Researcher: The target is a ferredoxin from a Calditrichota bacterium. Which part of it is the site?

Modeller: A helix near its N-terminus, rich in aromatic side chains, and neighbouring loops carrying polar and charged ones. Every structure and outcome here is a computer prediction, with no lab measurement behind it.

Researcher: The target sequence is MDPASFYYYFKIVMKKFNVTLILPDEKQYTLQVPEDQHILDIALKAGIDLPYSCLQGWCLSCAAKIIRGTINQEDSLRYFEEDRKEGFALLCTGKPESDLVLRTHANEEMRNSRQKLKLPHPKGKWGH

The binder is a nanobody, and its starting sequence is QVQLQESGGGLVQAGGSLRLSCAASGYTVSSLMMGWYRQAPGKEREFVAAISQSGSTLYADSVKGRFTISRDNAKNTVYLQMNSLKPEDTAVYYCAALKDSSSNRLYWGQGTQVTVSS

This is the structural model for those sequences.
């Protein structure tokens, strides 16, 4: 089977969403992220400096707070429905389901939420 | 890991209809780009239809107006409704899913035979 032909057809029908990232220094970036792509991957390719470590959706380094929109987290190894209800996303495994506004660098906030809710909260900021 | 299982193939007379089903597990179908390909004997596999995560559809010219791709999220299943079948539609039909285009990882079903007799 021809994978390149498969990608061509999906690119024609693929929706893209505007994803706005608000960084701690108040810089804002708006990216067009295809619905099948991880937000972190697109952001890093665009030269935006964002924290990450495991890239598997468990270590919380890539955590963000959702200001507006919805995000798919099915690629994440450890993302709980409580995280969604508290408005957290993991950018390394998250794909947009709508236009999004996200506040980045939310790893400590998400860790504190996990701890308060008695969910797994990796000790590992890996020494930090 | 995405697993795909096609069903609904069979033998049908020209002008008839069939509905193919592709049951997915491991991921919700609305989170995948899903499609149908077919391969006739001695030919290369060819695109038939696709449905995106947001529900947009695309069809090969040879099937437009006759085939309809759809999905049922509650059953985690994608369908190909095939109407006005022609002998040229005879092929093994494959369900395909794309989870992560950056890894180039495609998931395929085993295929289901559709045979259209004249």
């Amino acid at each position: 089977m021809d994978p390149a032909s498969f990608y061509y057809y999906f690119k024609i029908v693929m929706k893209k969403f505007n994803v706005t990232l608000i960084l701690p220094d108040e810089k804002q970036y708006t990216l067009q992220v295809p619905e099948d792509q991880h937000i972190l991957d697109i952001a890093l390719k665009a030269g935006i400096d964002l924290p990450y470590s495991c890239l598997q959706g468990w270590c919380l380094s890539c955590a963000a707070k959702i200001i507006r929109g919805t995000i798919n987290q099915e690629d994440s190894l450890r993302y709980f429905e409580e995280d969604r209800k508290e408005g957290f996303a993991l950018l390394c495994t998250g794909k947009p389901e709508s236009d999004l506004v996200l506040r980045t660098h939310a790893n400590e906030e998400m860790r504190n939420s996990r701890q308060k809710l008695k969910l797994p909260h990796p000790k590992g900021k890996w020494g930090h | 890991q995405v697993q795909l299982q096609e069903s609904g193939g069979g033998l049908v007379q020209a002008g008839g209809s069939l509905r193919l089903s592709c049951a997915a597990s491991g991921y919700t179908v609305s989170s995948l780009m899903m499609g149908w390909y077919r391969q006739a004997p001695g030919k290369e596999r060819e695109f038939v239809a696709a449905i995106s995560q947001s529900g947009s559809t695309l069809y090969a010219d040879s099937v437009k107006g006759r085939f309809t791709i759809s999905r049922d999220n509650a059953k985690n299943t994608v369908y190909l409704q095939m109407n006005s079948l022609k002998p040229e539609d005879t092929a093994v039909y494959y369900c395909a899913a794309l989870k992560d285009s950056s890894s180039n990882r495609l998931y395929w079903g085993q295929g289901t035979q559709v045979t259209v007799s004249s």

Numbering runs sequentially along each chain, not by an antibody scheme. Each variant is compared with the template, the best design so far. What does Ser54Asn do in the binder's CDR2?

Modeller: It gives a poorer predicted binder. Asparagine is a longer polar side chain, but neither this variant nor the starting design has a reliable placement on the target, so contacts cannot explain the loss.

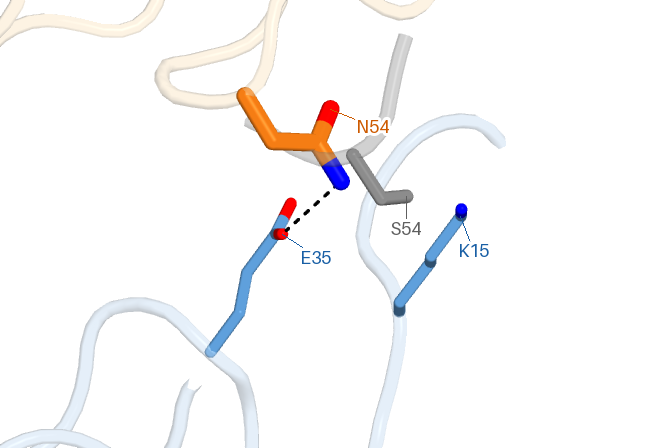
Binder replacement Ser54Asn near target Lys15 and Glu35, with the old side chain gray, the new one orange and target residues blue. Here and below, any dashes link polar atoms that lie close in one sampled model; the description keeps to bonds found in a majority of the models.

Researcher: What about Gln53Lys and Ser56Met in CDR2, with Leu106Phe in CDR3?

Modeller: The modelled interaction gets weaker. Together they add positive charge and hydrophobic bulk, but the docking stays uncertain and no single replacement can be blamed.

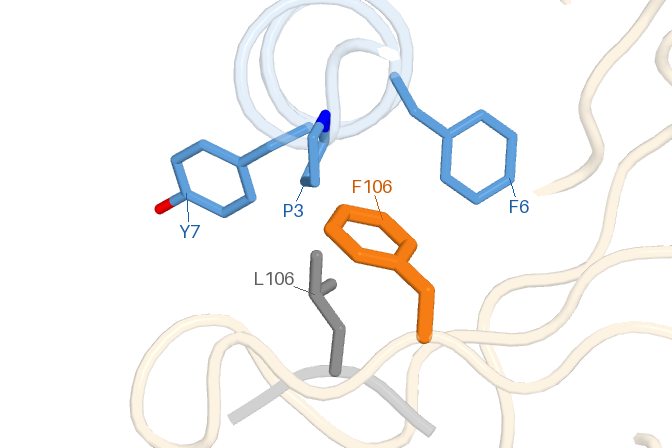
Binder Leu106Phe with target Pro3, Phe6 and Tyr7.

Researcher: And Ser31Thr, in CDR1?

Modeller: Predicted binding is about the same. Threonine keeps the hydroxyl and adds only a methyl group, and the nanobody still has no settled position. The template stays.

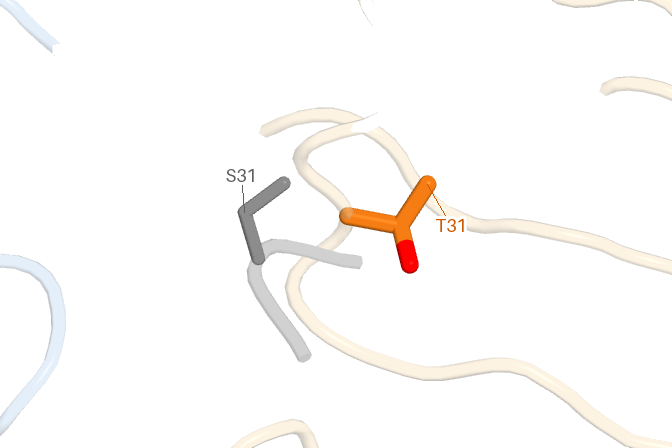
Binder Ser31Thr, with the old binder overlaid on the new pose and no target residue near enough to draw.

Researcher: How does Ala97Glu fare, at the base of CDR3?

Modeller: It leaves the modelled interaction essentially unchanged and is not kept. With no trustworthy arrangement before or after, the new negative charge has no identifiable partner.

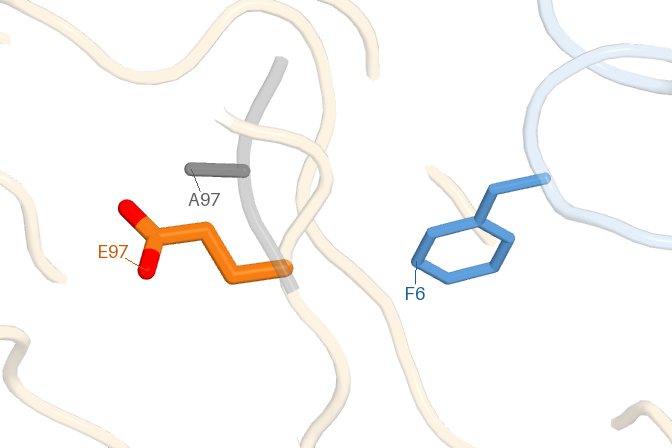
Binder Ala97Glu with target Phe6.

Researcher: Suppose Thr57Trp in CDR2 comes with Ser101Pro and Leu106Met in CDR3.

Modeller: That variant is a poorer predicted binder. Tryptophan adds bulk and proline restricts the backbone, but the complex remains ill-defined and the effects cannot be separated.

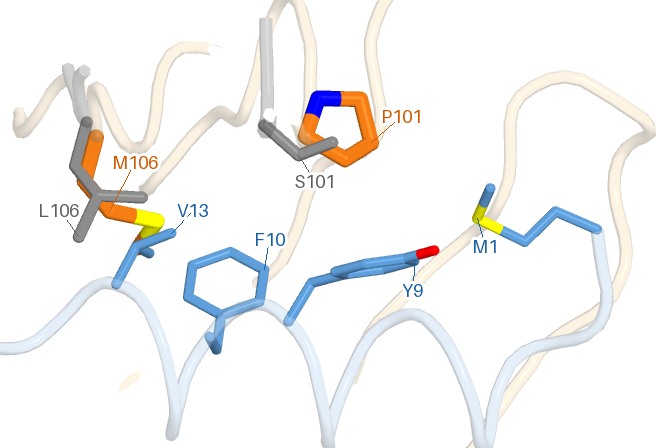
Binder Ser101Pro and Leu106Met with target Met1, Tyr9, Phe10 and Val13, the old binder overlaid on the new pose.

Researcher: What of Met33Tyr in CDR1, plus Gln53Glu and Ser56Met in CDR2?

Modeller: The modelled interaction weakens. An aromatic ring, an acid and a longer hydrophobic chain arrive at once, without dependable contacts to show which matters.

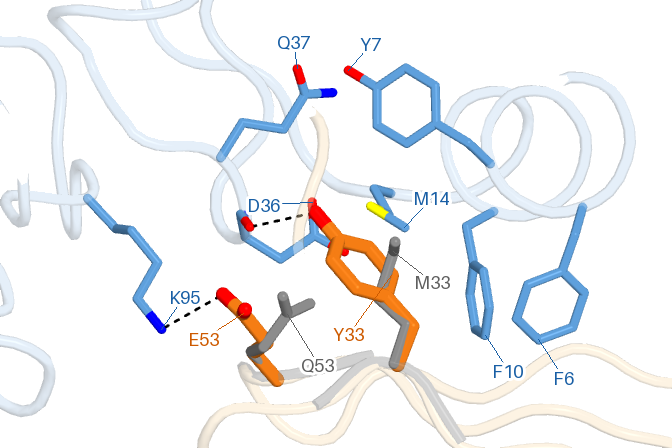
Binder Met33Tyr and Gln53Glu with target Phe6, Tyr7, Phe10, Met14, Asp36, Gln37 and Lys95, the old binder overlaid on the new pose.

Researcher: And Thr28Lys in CDR1, with Ser54Asp and Ser56Val in CDR2?

Modeller: This is a poorer predicted binder too. Three small hydroxyl side chains give way to two charges and a hydrophobic branch, but the placement is too doubtful to suggest a cause.

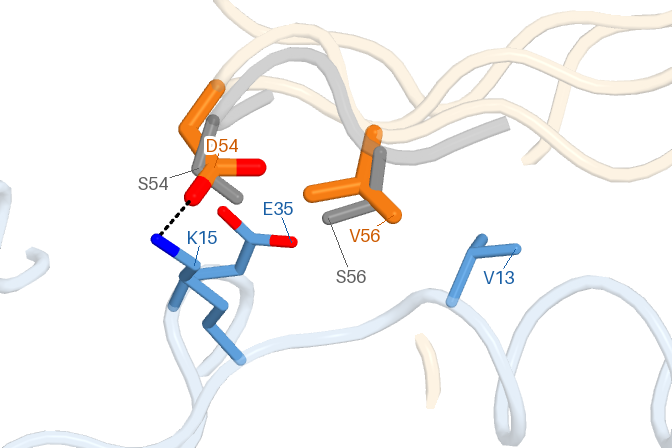
Binder Ser54Asp and Ser56Val with target Val13, Lys15 and Glu35.

Researcher: What happens with Leu98Pro, in CDR3?

Modeller: The modelled interaction gets weaker. Proline offers less hydrophobic surface and removes a backbone NH. Either might matter, though there is no credible interface to check against, and the starting design remains the template.

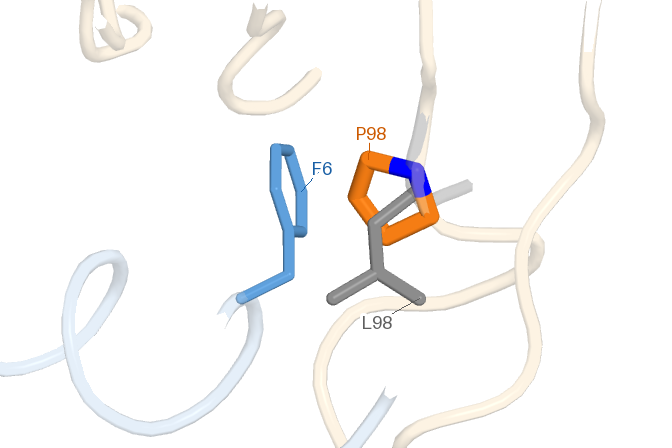
Binder Leu98Pro with target Phe6, the old binder overlaid on the new pose.

Researcher: And Leu98Phe, at the same position?

Modeller: It makes a better predicted binder and becomes the template. With leucine the docking is uncertain, whereas now it is well defined, with Phe98 lying against the target's Phe6, Tyr7 and Phe10. A broad, flat ring probably fits this aromatic face of the helix more fully than leucine or proline can.

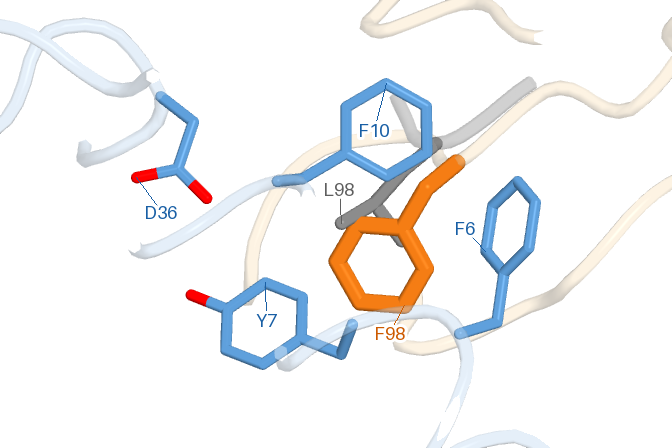
Binder Leu98Phe with target Phe6, Tyr7, Phe10 and Asp36.

Researcher: What does Ala96Phe do, close by in CDR3?

Modeller: The result is a far poorer predicted binder. Ala96 sits against the target's Phe6, and with phenylalanine there the defined docking disappears. The likely reason is crowding, since a space that suits a methyl group may not hold a ring.

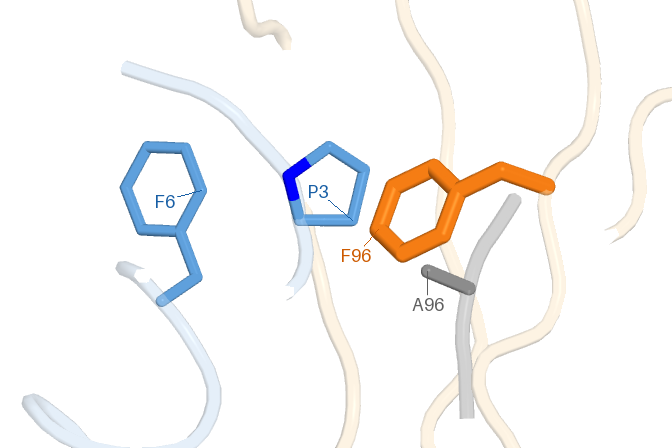
Binder Ala96Phe with target Pro3 and Phe6.

Researcher: How about Ser101Arg, further along CDR3?

Modeller: The modelled interaction becomes weaker. The template's Ser101 hydrogen-bonds to the target's Gln37, while the arginine variant has no reliable placement. Arginine can donate hydrogen bonds too, but may be too long for this spot.

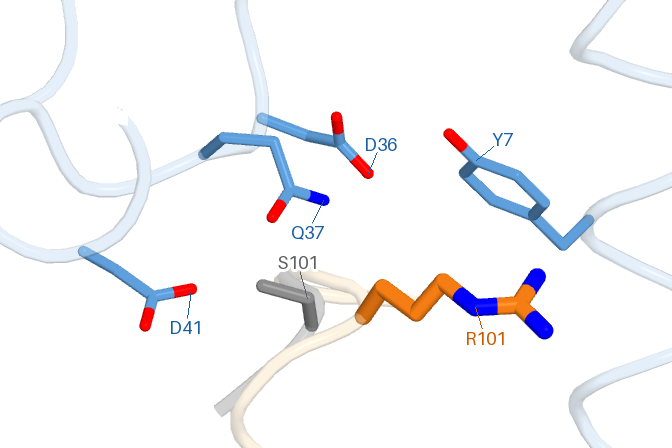
Binder Ser101Arg with target Tyr7, Asp36, Gln37 and Asp41.

Researcher: And Ser54Gly, in CDR2?

Modeller: That gives a poorer predicted binder. Ser54 rests against the target's Lys15 and hydrogen-bonds to its Glu35 through both side chain and backbone. With glycine, which lacks the hydroxyl and loosens the loop, the docking turns uncertain. Asparagine also loses ground here, so serine's combination of small size and a hydroxyl seems to matter.

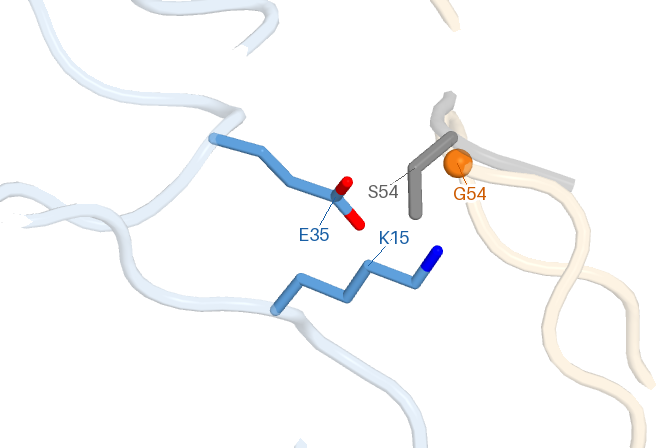
Binder Ser54Gly with target Lys15 and Glu35.

Researcher: What about Gln53Glu in CDR2, together with Ala97Leu and Leu106Ile in CDR3?

Modeller: The modelled interaction gets much weaker. In the template, Gln53 lies against the target's Glu35, Ala97 only grazes its Phe6, and Leu106 contacts its Pro3 and Phe6. The variant has no dependable arrangement. Glutamate beside glutamate could repel, and the other replacements could disturb the packing around target Phe6, but none is isolated.

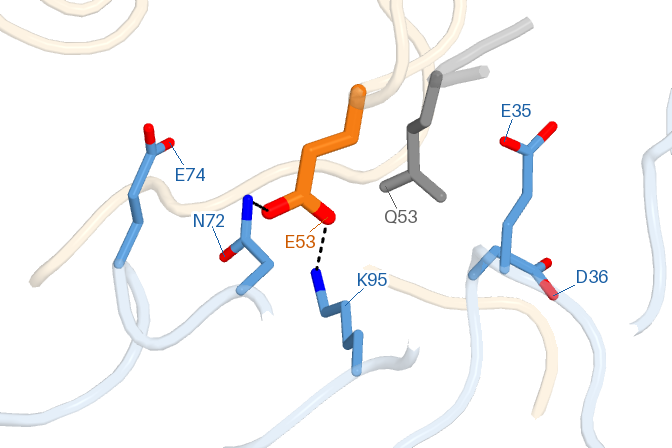
Binder Gln53Glu with target Glu35, Asp36, Asn72, Glu74 and Lys95.

Researcher: What does Ser31His do, in CDR1?

Modeller: It yields a far better predicted binder, which takes over as the template. Ser31 hydrogen-bonds only to the target's Asn72. Histidine keeps that bond, packs against the same residue, and adds hydrogen bonds to the target's Glu74 and Glu97. Its longer reach and two ring nitrogens plausibly suit this acidic patch in a way that serine and threonine cannot. Elsewhere, the binder's framework Tyr37 gains a hydrogen bond to the backbone of target Phe6.

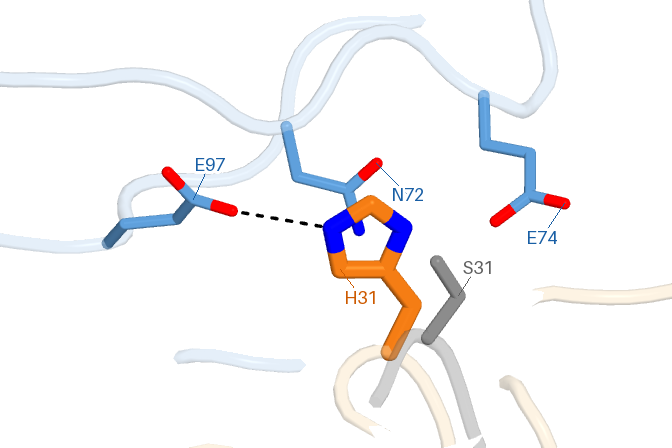
Binder Ser31His with target Asn72, Glu74 and Glu97.

Researcher: And Met33Phe, also in CDR1?

Modeller: The modelled interaction gets stronger, and this replacement is carried forward. Met33 touches the target's Phe10 and Met14. Phenylalanine gives up Met14 but meets Phe6, Tyr9, Phe10 and Val13, so a rigid ring appears to cover the hydrophobic helix face better. Target Phe10 also loses contact with the binder's Ala50 and gains contact with its Ser101. The earlier tyrosine at position 33 comes with other replacements on another template, so it is no evidence against a ring here.

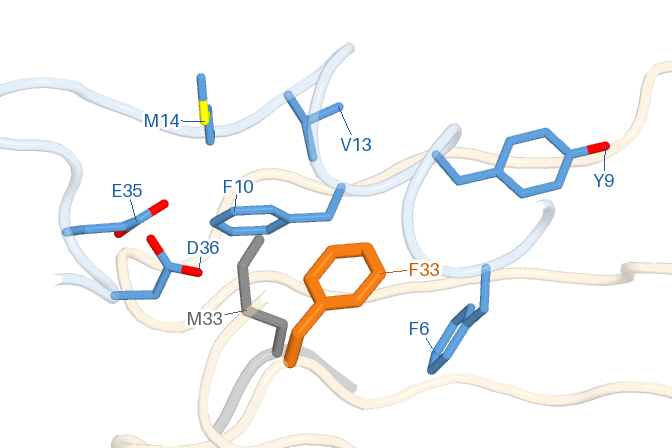
Binder Met33Phe with target Phe6, Tyr9, Phe10, Val13, Met14, Glu35 and Asp36.

Researcher: What about Ser56Asn and Leu58Ile in CDR2, with Asp100Ser in CDR3?

Modeller: Together they make a better predicted binder, and all are kept. Ser56 only brushes the target's Val13 and Lys15, whereas asparagine hydrogen-bonds to the Val13 backbone. Ile58 covers the target's Tyr9, Ile12 and Val13, just as leucine does. Asp100 lies against the target's Asp36, and serine instead hydrogen-bonds to that residue's backbone, possibly also relieving repulsion between two acids. The binder's Ser102 gains a hydrogen bond to target Gln37 as well. The credit cannot be divided among the three replacements.

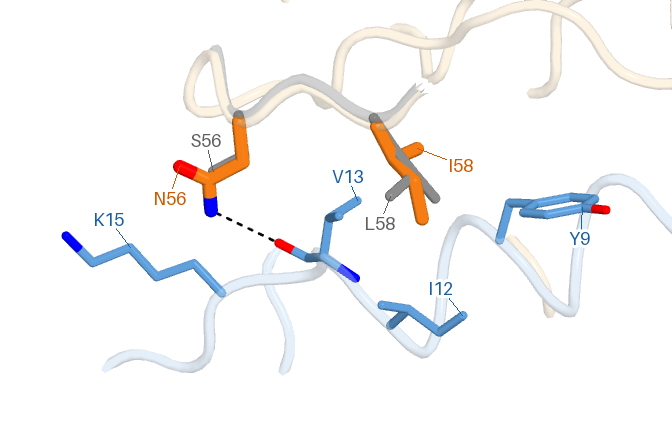
Binder Leu58Ile and Ser56Asn with target Tyr9, Ile12, Val13 and Lys15.

Researcher: Which design is best overall?

Modeller: That last variant, which carries Ser31His, Met33Phe, Ser56Asn, Leu58Ile, Leu98Phe and Asp100Ser. It is a far better predicted binder than the starting design, and its interface is modelled with confidence.

Its sequence is QVQLQESGGGLVQAGGSLRLSCAASGYTVSHLFMGWYRQAPGKEREFVAAISQSGNTIYADSVKGRFTISRDNAKNTVYLQMNSLKPEDTAVYYCAAFKSSSSNRLYWGQGTQVTVSS

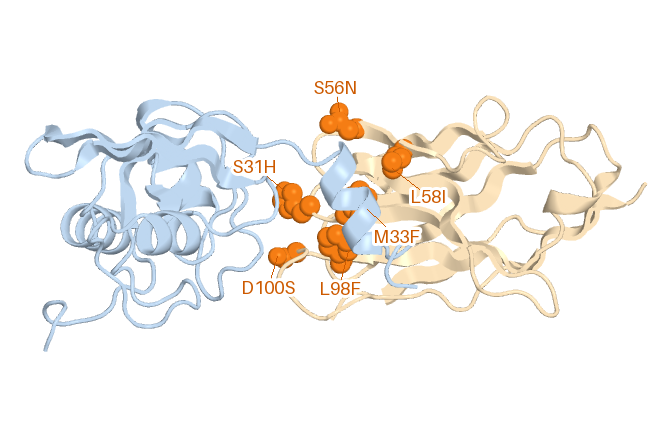
The whole final complex, with the target pale blue, the binder pale orange and side chains that differ from the start as orange spheres.

Researcher: So what does this target want from a binder?

Modeller: The predictions favor aromatic and hydrophobic packing on the helix, with hydrogen bonds to the loops beside it. The binder's Phe33 and Phe98 cover the face around target Phe6 and Phe10. Framework Tyr37 and Phe47 support them, along with Ile58, Leu106 and a small Ala96.

On the loops, the predictions favor histidine at binder position 31, facing the target's Asn72, Glu74 and Glu97, with binder Tyr27 and Thr28 bonding to the same acidic region. Serines suit binder position 54, against target Glu35, and positions 100 to 102, against target Asp36 and Gln37. The binder's Asn56 adds a bond to the helix backbone, though the support for it and Ser100 comes only from a combined variant.

They disfavor a bulky ring at binder position 96, proline at 98, arginine at 101, and glycine or asparagine at 54. More tentatively, they argue against acidic side chains at binder positions 53 and 100, which face the target's own Glu35 and Asp36.